Q: The target is the UPF0102 protein DDY38_10335 from a Bacillota bacterium: MVAVPCTVAPSGVWSMNKQAVGKKGEEFAMATARAEGYQVIEHNYRCPLGEIDLILQKGDIVVFAEVKTRRGDSFGEAWESVTESKQERIRRVAAWYVRERDLCQCTFRFDVFSIHIERQPCQYRWFKDAF

The starting binder is a nanobody: QVQLVESGGGLVQAGGSLRLSCAASGSVSGILLMGWYRQAPGKQRELVAAIYIGDVPEYADSVKGRFTISRDNAKNTVYLQMNSLKPGDTAVYYCNLFQLPNRIILDYWGQGTQVTVSS

The predicted pose of the binder on its target:
């Protein structure tokens, strides 16, 4: 697994609220996905049934991804922290998306990105087929 | 492989009620949704109601408040309770199942059951 370099805050003062940390994590996940040849087809996709952080595609593989951004020193399995309820919601939104976009003939995967944004170097794990 | 068996259609007067059932058998793991579509002569098949994983329902606007979808997970059976039926509800009703057992979505359809609403 190759760590993706983190961006440095412009002011040199590193203090970000929870929402800003999450957005930065999603930006790095998208960059990592593009580096592996995936196209980002949706970012923060919403439908009446819920939300998905990222939807990616490479050829006939469509990926529904959760992005987890962490600030502490702990490093655990990201897919183990996604609750069964959240997994159901993601699968439900994925079903809606597939039907809406007529993607039934594709291969589908559910991934988790785990990002430790305030570590140096920034640590980054992409758990493919996480759930 | 999944087989869908529909029942409960028939002839009913306007204002009446019917209850459709659809039982799924076979390899039923990974169900994302079960639901009902309908097709009137000369028209495209349209969604009536679906119940998604987590028991979250979705209804076509034309049936909201009149139809209720429910699911018995132990029997892998979905029900459509249709109240206050109108002649415009006349159609063949098809059970549909979306399954994702091994990264590929499998889309199953029943043979259909006729619903006829007389005025």
């Amino acid at each position: 697994m190759v760590a993706v370099p983190c961006t440095v805050a412009p002011s040199g003062v590193w203090s970000m609220n929870k929402q800003a940390v999450g957005k930065k994590g999603e930006e790095f996940a998208m960059a990592t996905a593009r580096a592996e040849g995936y196209q980002v087809i949706e970012h923060n996709y919403r439908c009446p049934l819920g939300e998905i952080d990222l939807i990616l595609q490479k050829g006939d593989i469509v990926v529904f991804a959760e992005v987890k951004t962490r600030r502490g020193d702990s490093f655990g399995e990201a897919w183990e922290s996604v609750t069964e309820s959240k997994q159901e919601r993601i699968r439900r939104v994925a079903a809606w998306y597939v039907r809406e976009r007529d993607l039934c003939q594709c291969t589908f995967r559910f991934d988790v990105f785990s990002i430790h944004i305030e570590r140096q170097p920034c640590q980054y794990r992409w758990f493919k087929d996480a759930f | 492989q999944v087989q869908l068996v529909e029942s409960g259609g028939g002839l009913v007067q306007a204002g009446g009620s019917l209850r459709l059932s659809c039982a799924a058998s076979g390899s039923v793991s990974g169900i994302l949704l079960m639901g009902w579509y309908r097709q009137a002569p000369g028209k495209q098949r349209e969604l009536v109601a679906a119940i998604y994983i987590g028991d979250v329902p979705e209804y076509a606007d034309s049936v909201k408040g009149r139809f209720t979808i429910s699911r018995d997970n132990a029997k892998n059976t979905v029900y459509l309770q249709m109240n206050s039926l109108k002649p415009g509800d006349t159609a063949v009703y098809y059970c549909n199942l979306f399954q994702l057992p091994n990264r590929i979505i499998l889309d199953y359809w029943g043979q259909g059951t006729q619903v006829t609403v007389s005025s």

How does it sit on the target?

A: Numbering each chain sequentially, its CDR1 and CDR2 loops lie against a helix spanning target residues Glu88 to Arg99. CDR3 reaches from that helix to the strand carrying the target's Phe108 and Phe110. All structures and binding changes here are computed predictions rather than measurements.

Q: Does the G54E variant retain, exceed or fall short of the starting design's binding?

A: It is predicted to fall far short. Gly54 in CDR2 only grazes target Glu88 and Arg92, and with glutamate there is no reliable pose. Repulsion from Glu88 is possible, as is a lack of room for a side chain.

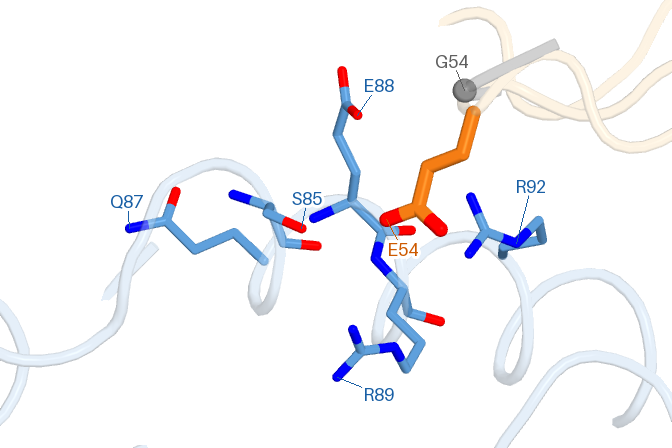
G54E is overlaid on the starting pose, with the old residue gray, the new one orange and target residues, including Glu88 and Arg92, blue. Dashes in these pictures mark polar contacts in a single prediction; the text goes by what most predictions agree on, which may be fewer bonds.

Q: Does F98E gain or lose affinity compared with the starting design?

A: It loses a great deal of predicted affinity. Phe98 in CDR3 rests against target Arg99 and Cys104, whereas the variant cannot be placed with confidence. Despite the nearby arginine, burying a charge at this largely nonpolar spot is probably costly.

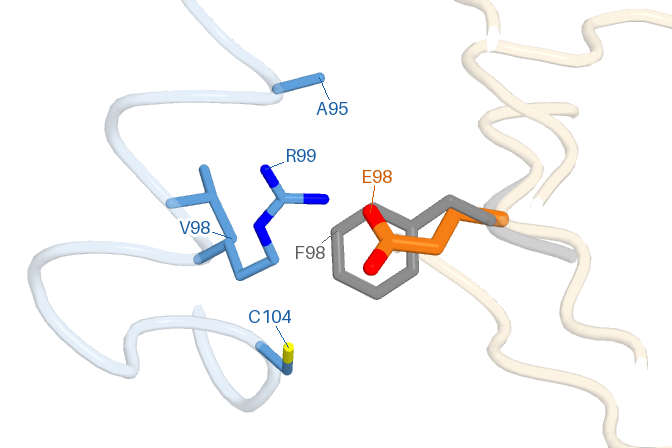
F98E is shown with target Ala95, Val98, Arg99 and Cys104.

Q: Does I105A improve binding?

A: No, it makes predicted binding worse. Ile105 in CDR3 nestles against target Val98 and Phe108. Alanine is presumably too short to cover that hydrophobic patch, and the variant's placement is uncertain.

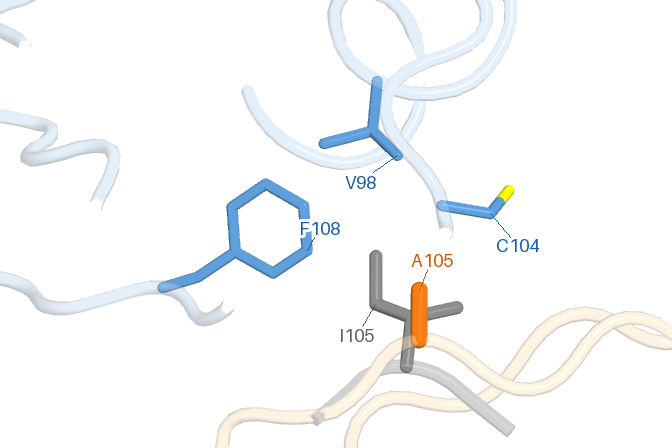
I105A is shown with target Val98, Cys104 and Phe108.

Q: With V56T, is binding tightened or loosened?

A: Greatly loosened, by the look of the prediction. Val56 in CDR2 leans on target Arg92, and no dependable pose emerges with threonine. The two are similar in shape, so a hydroxyl in place of a methyl may suit the arginine's hydrocarbon stem poorly.

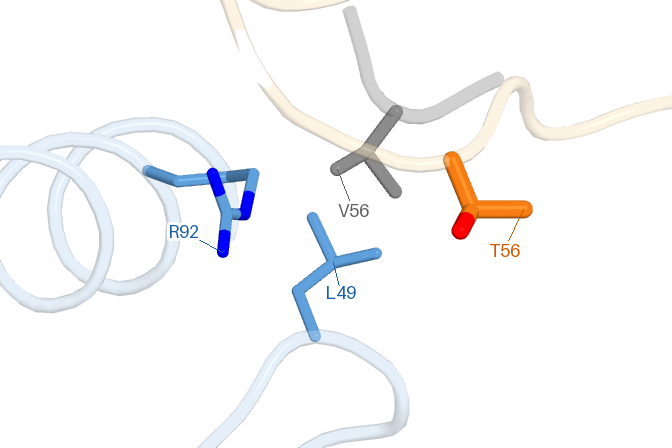
V56T is overlaid on the starting pose beside target Leu49 and Arg92.

Q: Is the binder improved by F98L?

A: It appears so in the model, and this variant becomes the current lead. The binder's Phe98 touches target Arg99 and Cys104; leucine keeps Arg99 and trades Cys104 for Ala95. A more compact side chain that is still hydrophobic may fit the helix better than the ring.

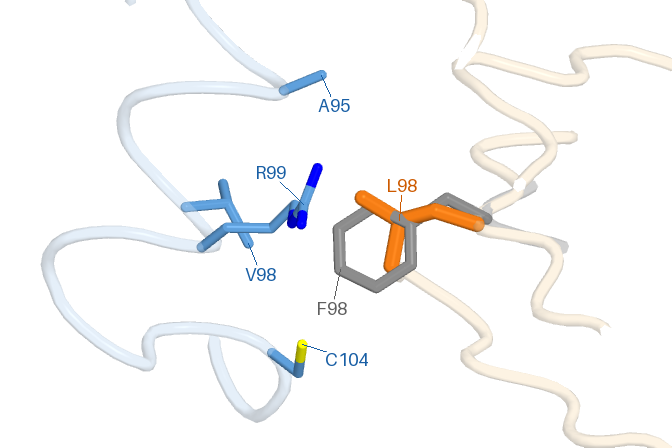
F98L is shown with target Ala95, Val98, Arg99 and Cys104.

Q: Does I105G retain, exceed or fall short of the current lead's binding?

A: It falls far short in the prediction. The binder's Ile105 now meets target Val98, Cys104 and Phe108, and glycine leaves no convincing pose. As with alanine, lost hydrophobic bulk is the likely cause, perhaps compounded by a floppier loop.

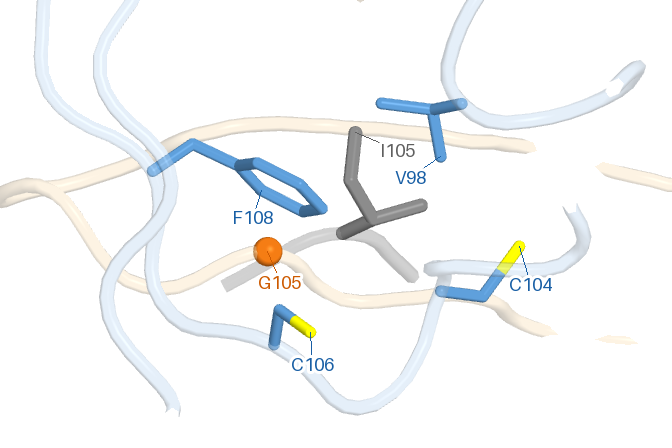
I105G is shown with target Val98, Cys104, Cys106 and Phe108.

Q: Does G54Y gain or lose affinity?

A: It is computed to lose heavily. The binder's Gly54 skims target Glu88 and Arg92, while the tyrosine variant finds no clear seat. Since an acidic and an aromatic residue both fare badly, the position may need glycine's small size or backbone freedom.

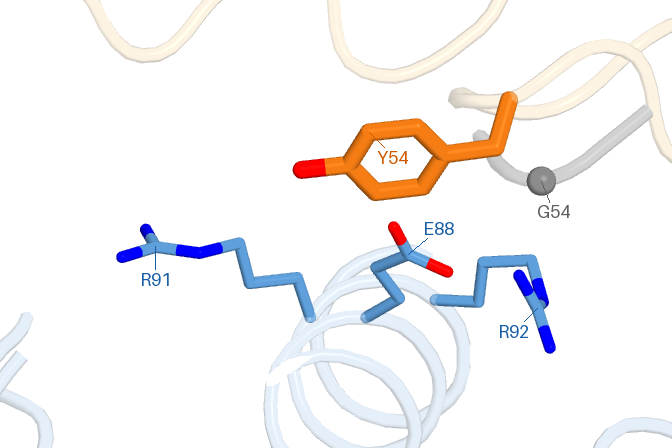
G54Y is shown with target Glu88, Arg91 and Arg92.

Q: Does E58F improve binding?

A: Yes, predicted binding improves, making E58F/F98L the current lead. Before the substitution, Glu58 in CDR2 touches target Trp96 and forms a salt bridge with target Arg99. Phenylalanine gives up the bridge, keeps Trp96 and adds target Pro48, suggesting that nonpolar contact with those rings outweighs the charge pair. Elsewhere, binder Leu98 shifts from target Arg99 to Val98, and binder Arg103 loses its packing against target Phe108.

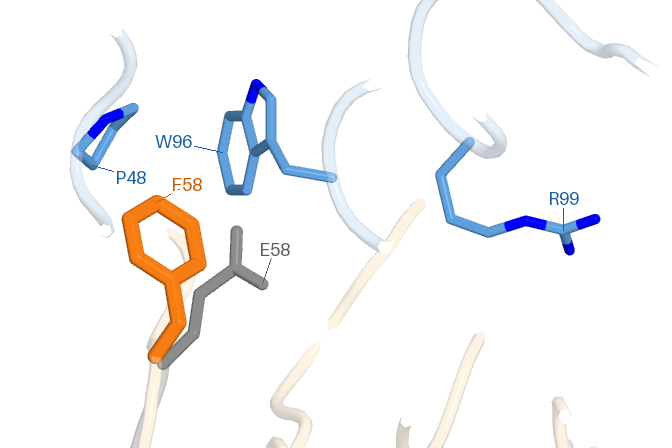
E58F is shown with target Pro48, Trp96 and Arg99.

Q: With L98G, is binding tightened or loosened?

A: Sharply loosened, going by the model. The binder's Leu98 lies against target Ala95 and Val98, and without its side chain no trustworthy pose remains. Glycine probably leaves a gap over this nonpolar part of the helix.

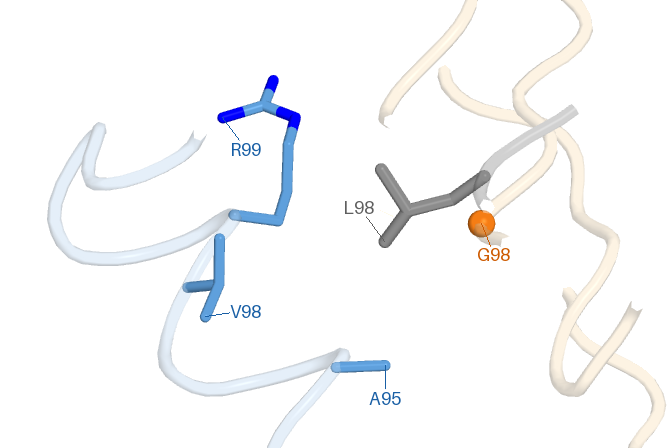
L98G is shown with target Ala95, Val98 and Arg99.

Q: Is the binder improved by V56Y?

A: It appears not; predicted binding hardly changes, so valine stays. Tyrosine keeps valine's contact with target Arg92 and adds target Leu49, while binder Tyr37 gains a hydrogen bond to target Arg99. Losses may offset this: binder Ile53 drops its backbone hydrogen bond to Arg92, and binder Leu98 leaves target Val98.

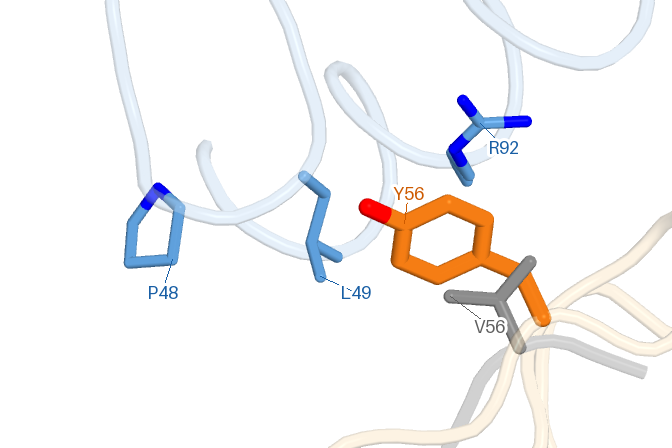
V56Y is shown with target Pro48, Leu49 and Arg92.

Q: Does I104L retain, exceed or fall short of the current lead's binding?

A: It is predicted to retain it, and is not carried forward. Ile104 in CDR3 only brushes target Cys106 and Thr107, whereas leucine reaches target Gln105. Binder Asp107 picks up target Cys104 and binder Leu100 loses target Phe108, apparently an even exchange.

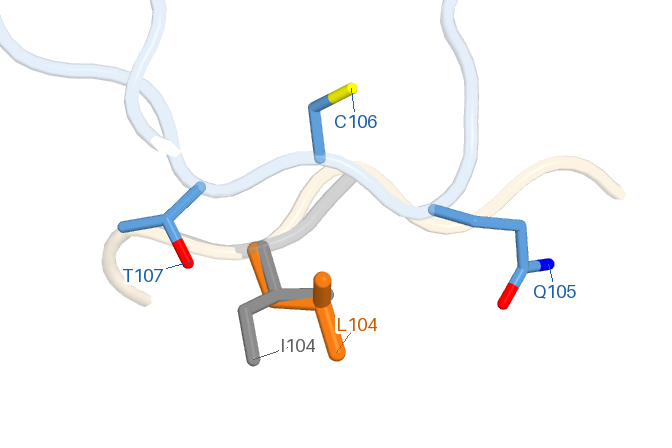
I104L is shown with target Gln105, Cys106 and Thr107.

Q: Does L98M gain or lose affinity?

A: It gains predicted affinity, and the current lead now carries Met98 alongside Phe58. Leucine touches target Ala95 and Val98 but methionine only Ala95, so its own contacts do not explain the gain. Its flexibility may help neighbours settle: the binder's framework Tyr37 gains a hydrogen bond to target Arg99, and binder Ile105 regains target Cys104.

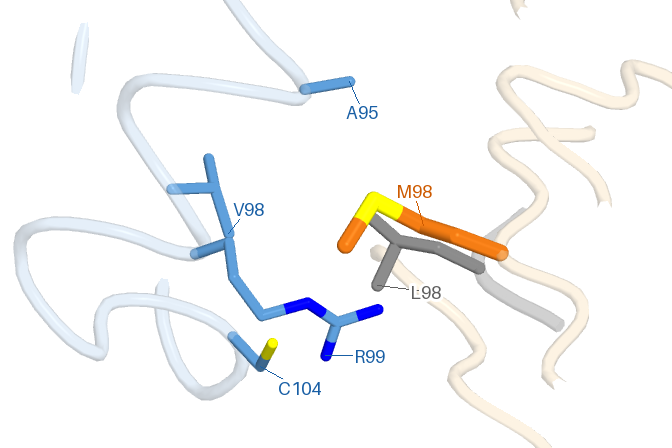
L98M is shown with target Ala95, Val98, Arg99 and Cys104.

Q: Does Y52Q improve binding?

A: No, it makes modelled binding far worse. Tyr52 in CDR2 spans target Leu49, Arg92 and Ala95, and the glutamine variant has no reliable placement. A slimmer, polar side chain probably cannot replace the ring's broad packing surface.

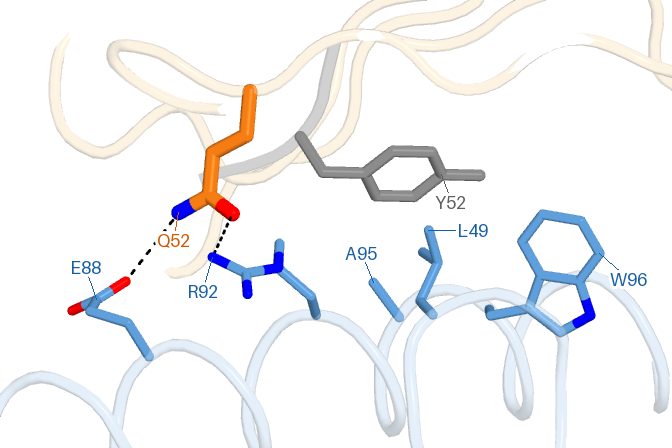
Y52Q is shown with target Leu49, Arg92, Ala95 and Trp96.

Q: With I105L, is binding tightened or loosened?

A: Seemingly neither, in the prediction, so isoleucine stays. Leucine keeps target Val98 and Phe108 but loses Cys104, and binder Arg103 moves its packing from target Thr107 to Arg109. Set beside alanine and glycine, this suggests that hydrophobic bulk matters more here than exact branching.

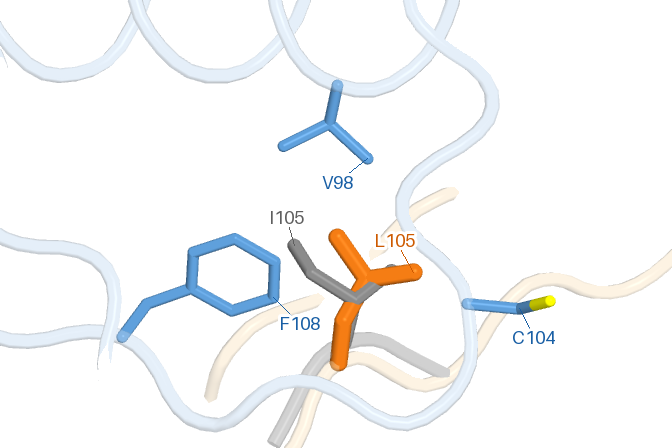
I105L is shown with target Val98, Cys104 and Phe108.

Q: Is the binder improved by I53W?

A: It appears not; predicted binding worsens. Ile53 in CDR2 fits against target Glu88, Arg91 and Arg92. Tryptophan keeps the first two and the backbone hydrogen bond to Arg92, but no longer packs against that arginine. Binder Leu47 and Tyr52 gain target Trp96, and binder Phe58 gains target Leu49, so the bulky ring may shift the binder into a fit that is poorer despite those additions.

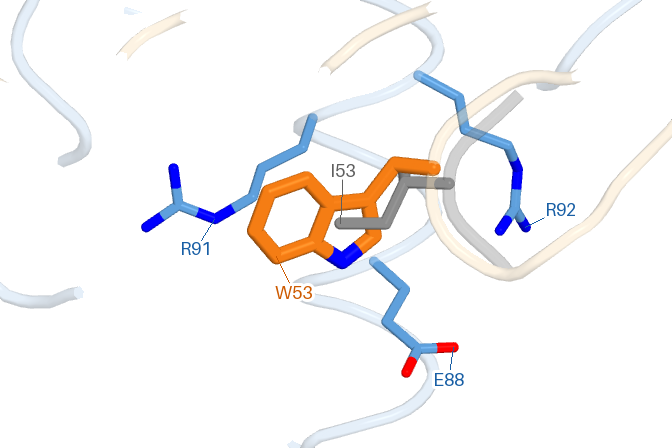
I53W is shown with target Glu88, Arg91 and Arg92.

Q: Does I104F retain, exceed or fall short of the current lead's binding?

A: It retains it, as computed, and the current lead stands. The binder's Ile104 scarcely reaches target Cys106, while phenylalanine rests on target Thr107. With leucine also neutral, this position seems peripheral.

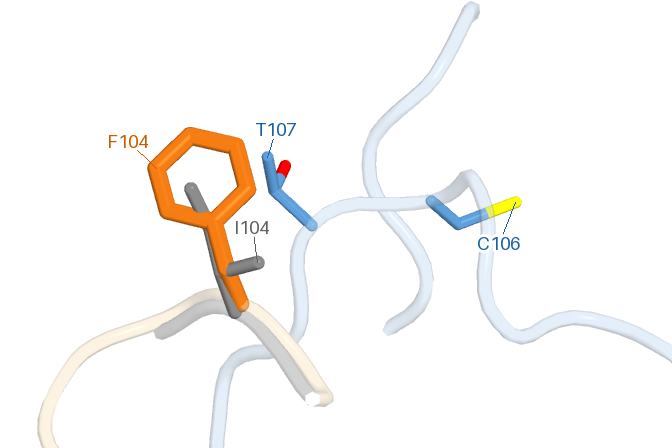
I104F is shown with target Cys106 and Thr107.

Q: Which design comes out best overall?

A: The one carrying E58F/F98M relative to the start. It is predicted to bind far better than the starting design, with a confidently modelled interface: QVQLVESGGGLVQAGGSLRLSCAASGSVSGILLMGWYRQAPGKQRELVAAIYIGDVPFYADSVKGRFTISRDNAKNTVYLQMNSLKPGDTAVYYCNLMQLPNRIILDYWGQGTQVTVSS

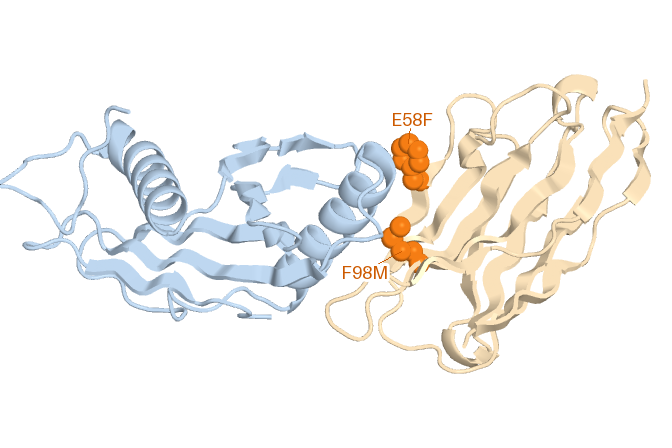
The whole final complex is shown with the target pale blue, the binder pale orange and the E58F/F98M side chains as orange spheres.

Q: What does this target want from a binder?

A: The predictions favor nonpolar packing along its helix and the neighbouring loops and strand. In CDR2, that means phenylalanine at 58 against target Pro48 and Trp96, and tyrosine at 52 across target Leu49, Arg92 and Ala95. In CDR3, it means an aliphatic side chain at 98 over target Ala95, with methionine the best of those tried, and isoleucine or leucine at 105 against target Val98 and Phe108.

Polar contacts complete the modelled interface, though no substitution tests them directly. Binder Tyr37 and Asn96 hydrogen-bond to target Arg99, which also forms a salt bridge with binder Asp107. Binder Arg103 pairs backbone to backbone with target Phe108 and forms a salt bridge with target Asp129.

On the binder, the predictions also favor keeping Gly54 and Ile53, while tolerating tyrosine at 56 and leucine or phenylalanine at 104. They argue against glutamate or tyrosine at 54, tryptophan at 53, polar replacements such as Gln52, Thr56 or Glu98, and stripping away the hydrophobic side chain at 98 or 105.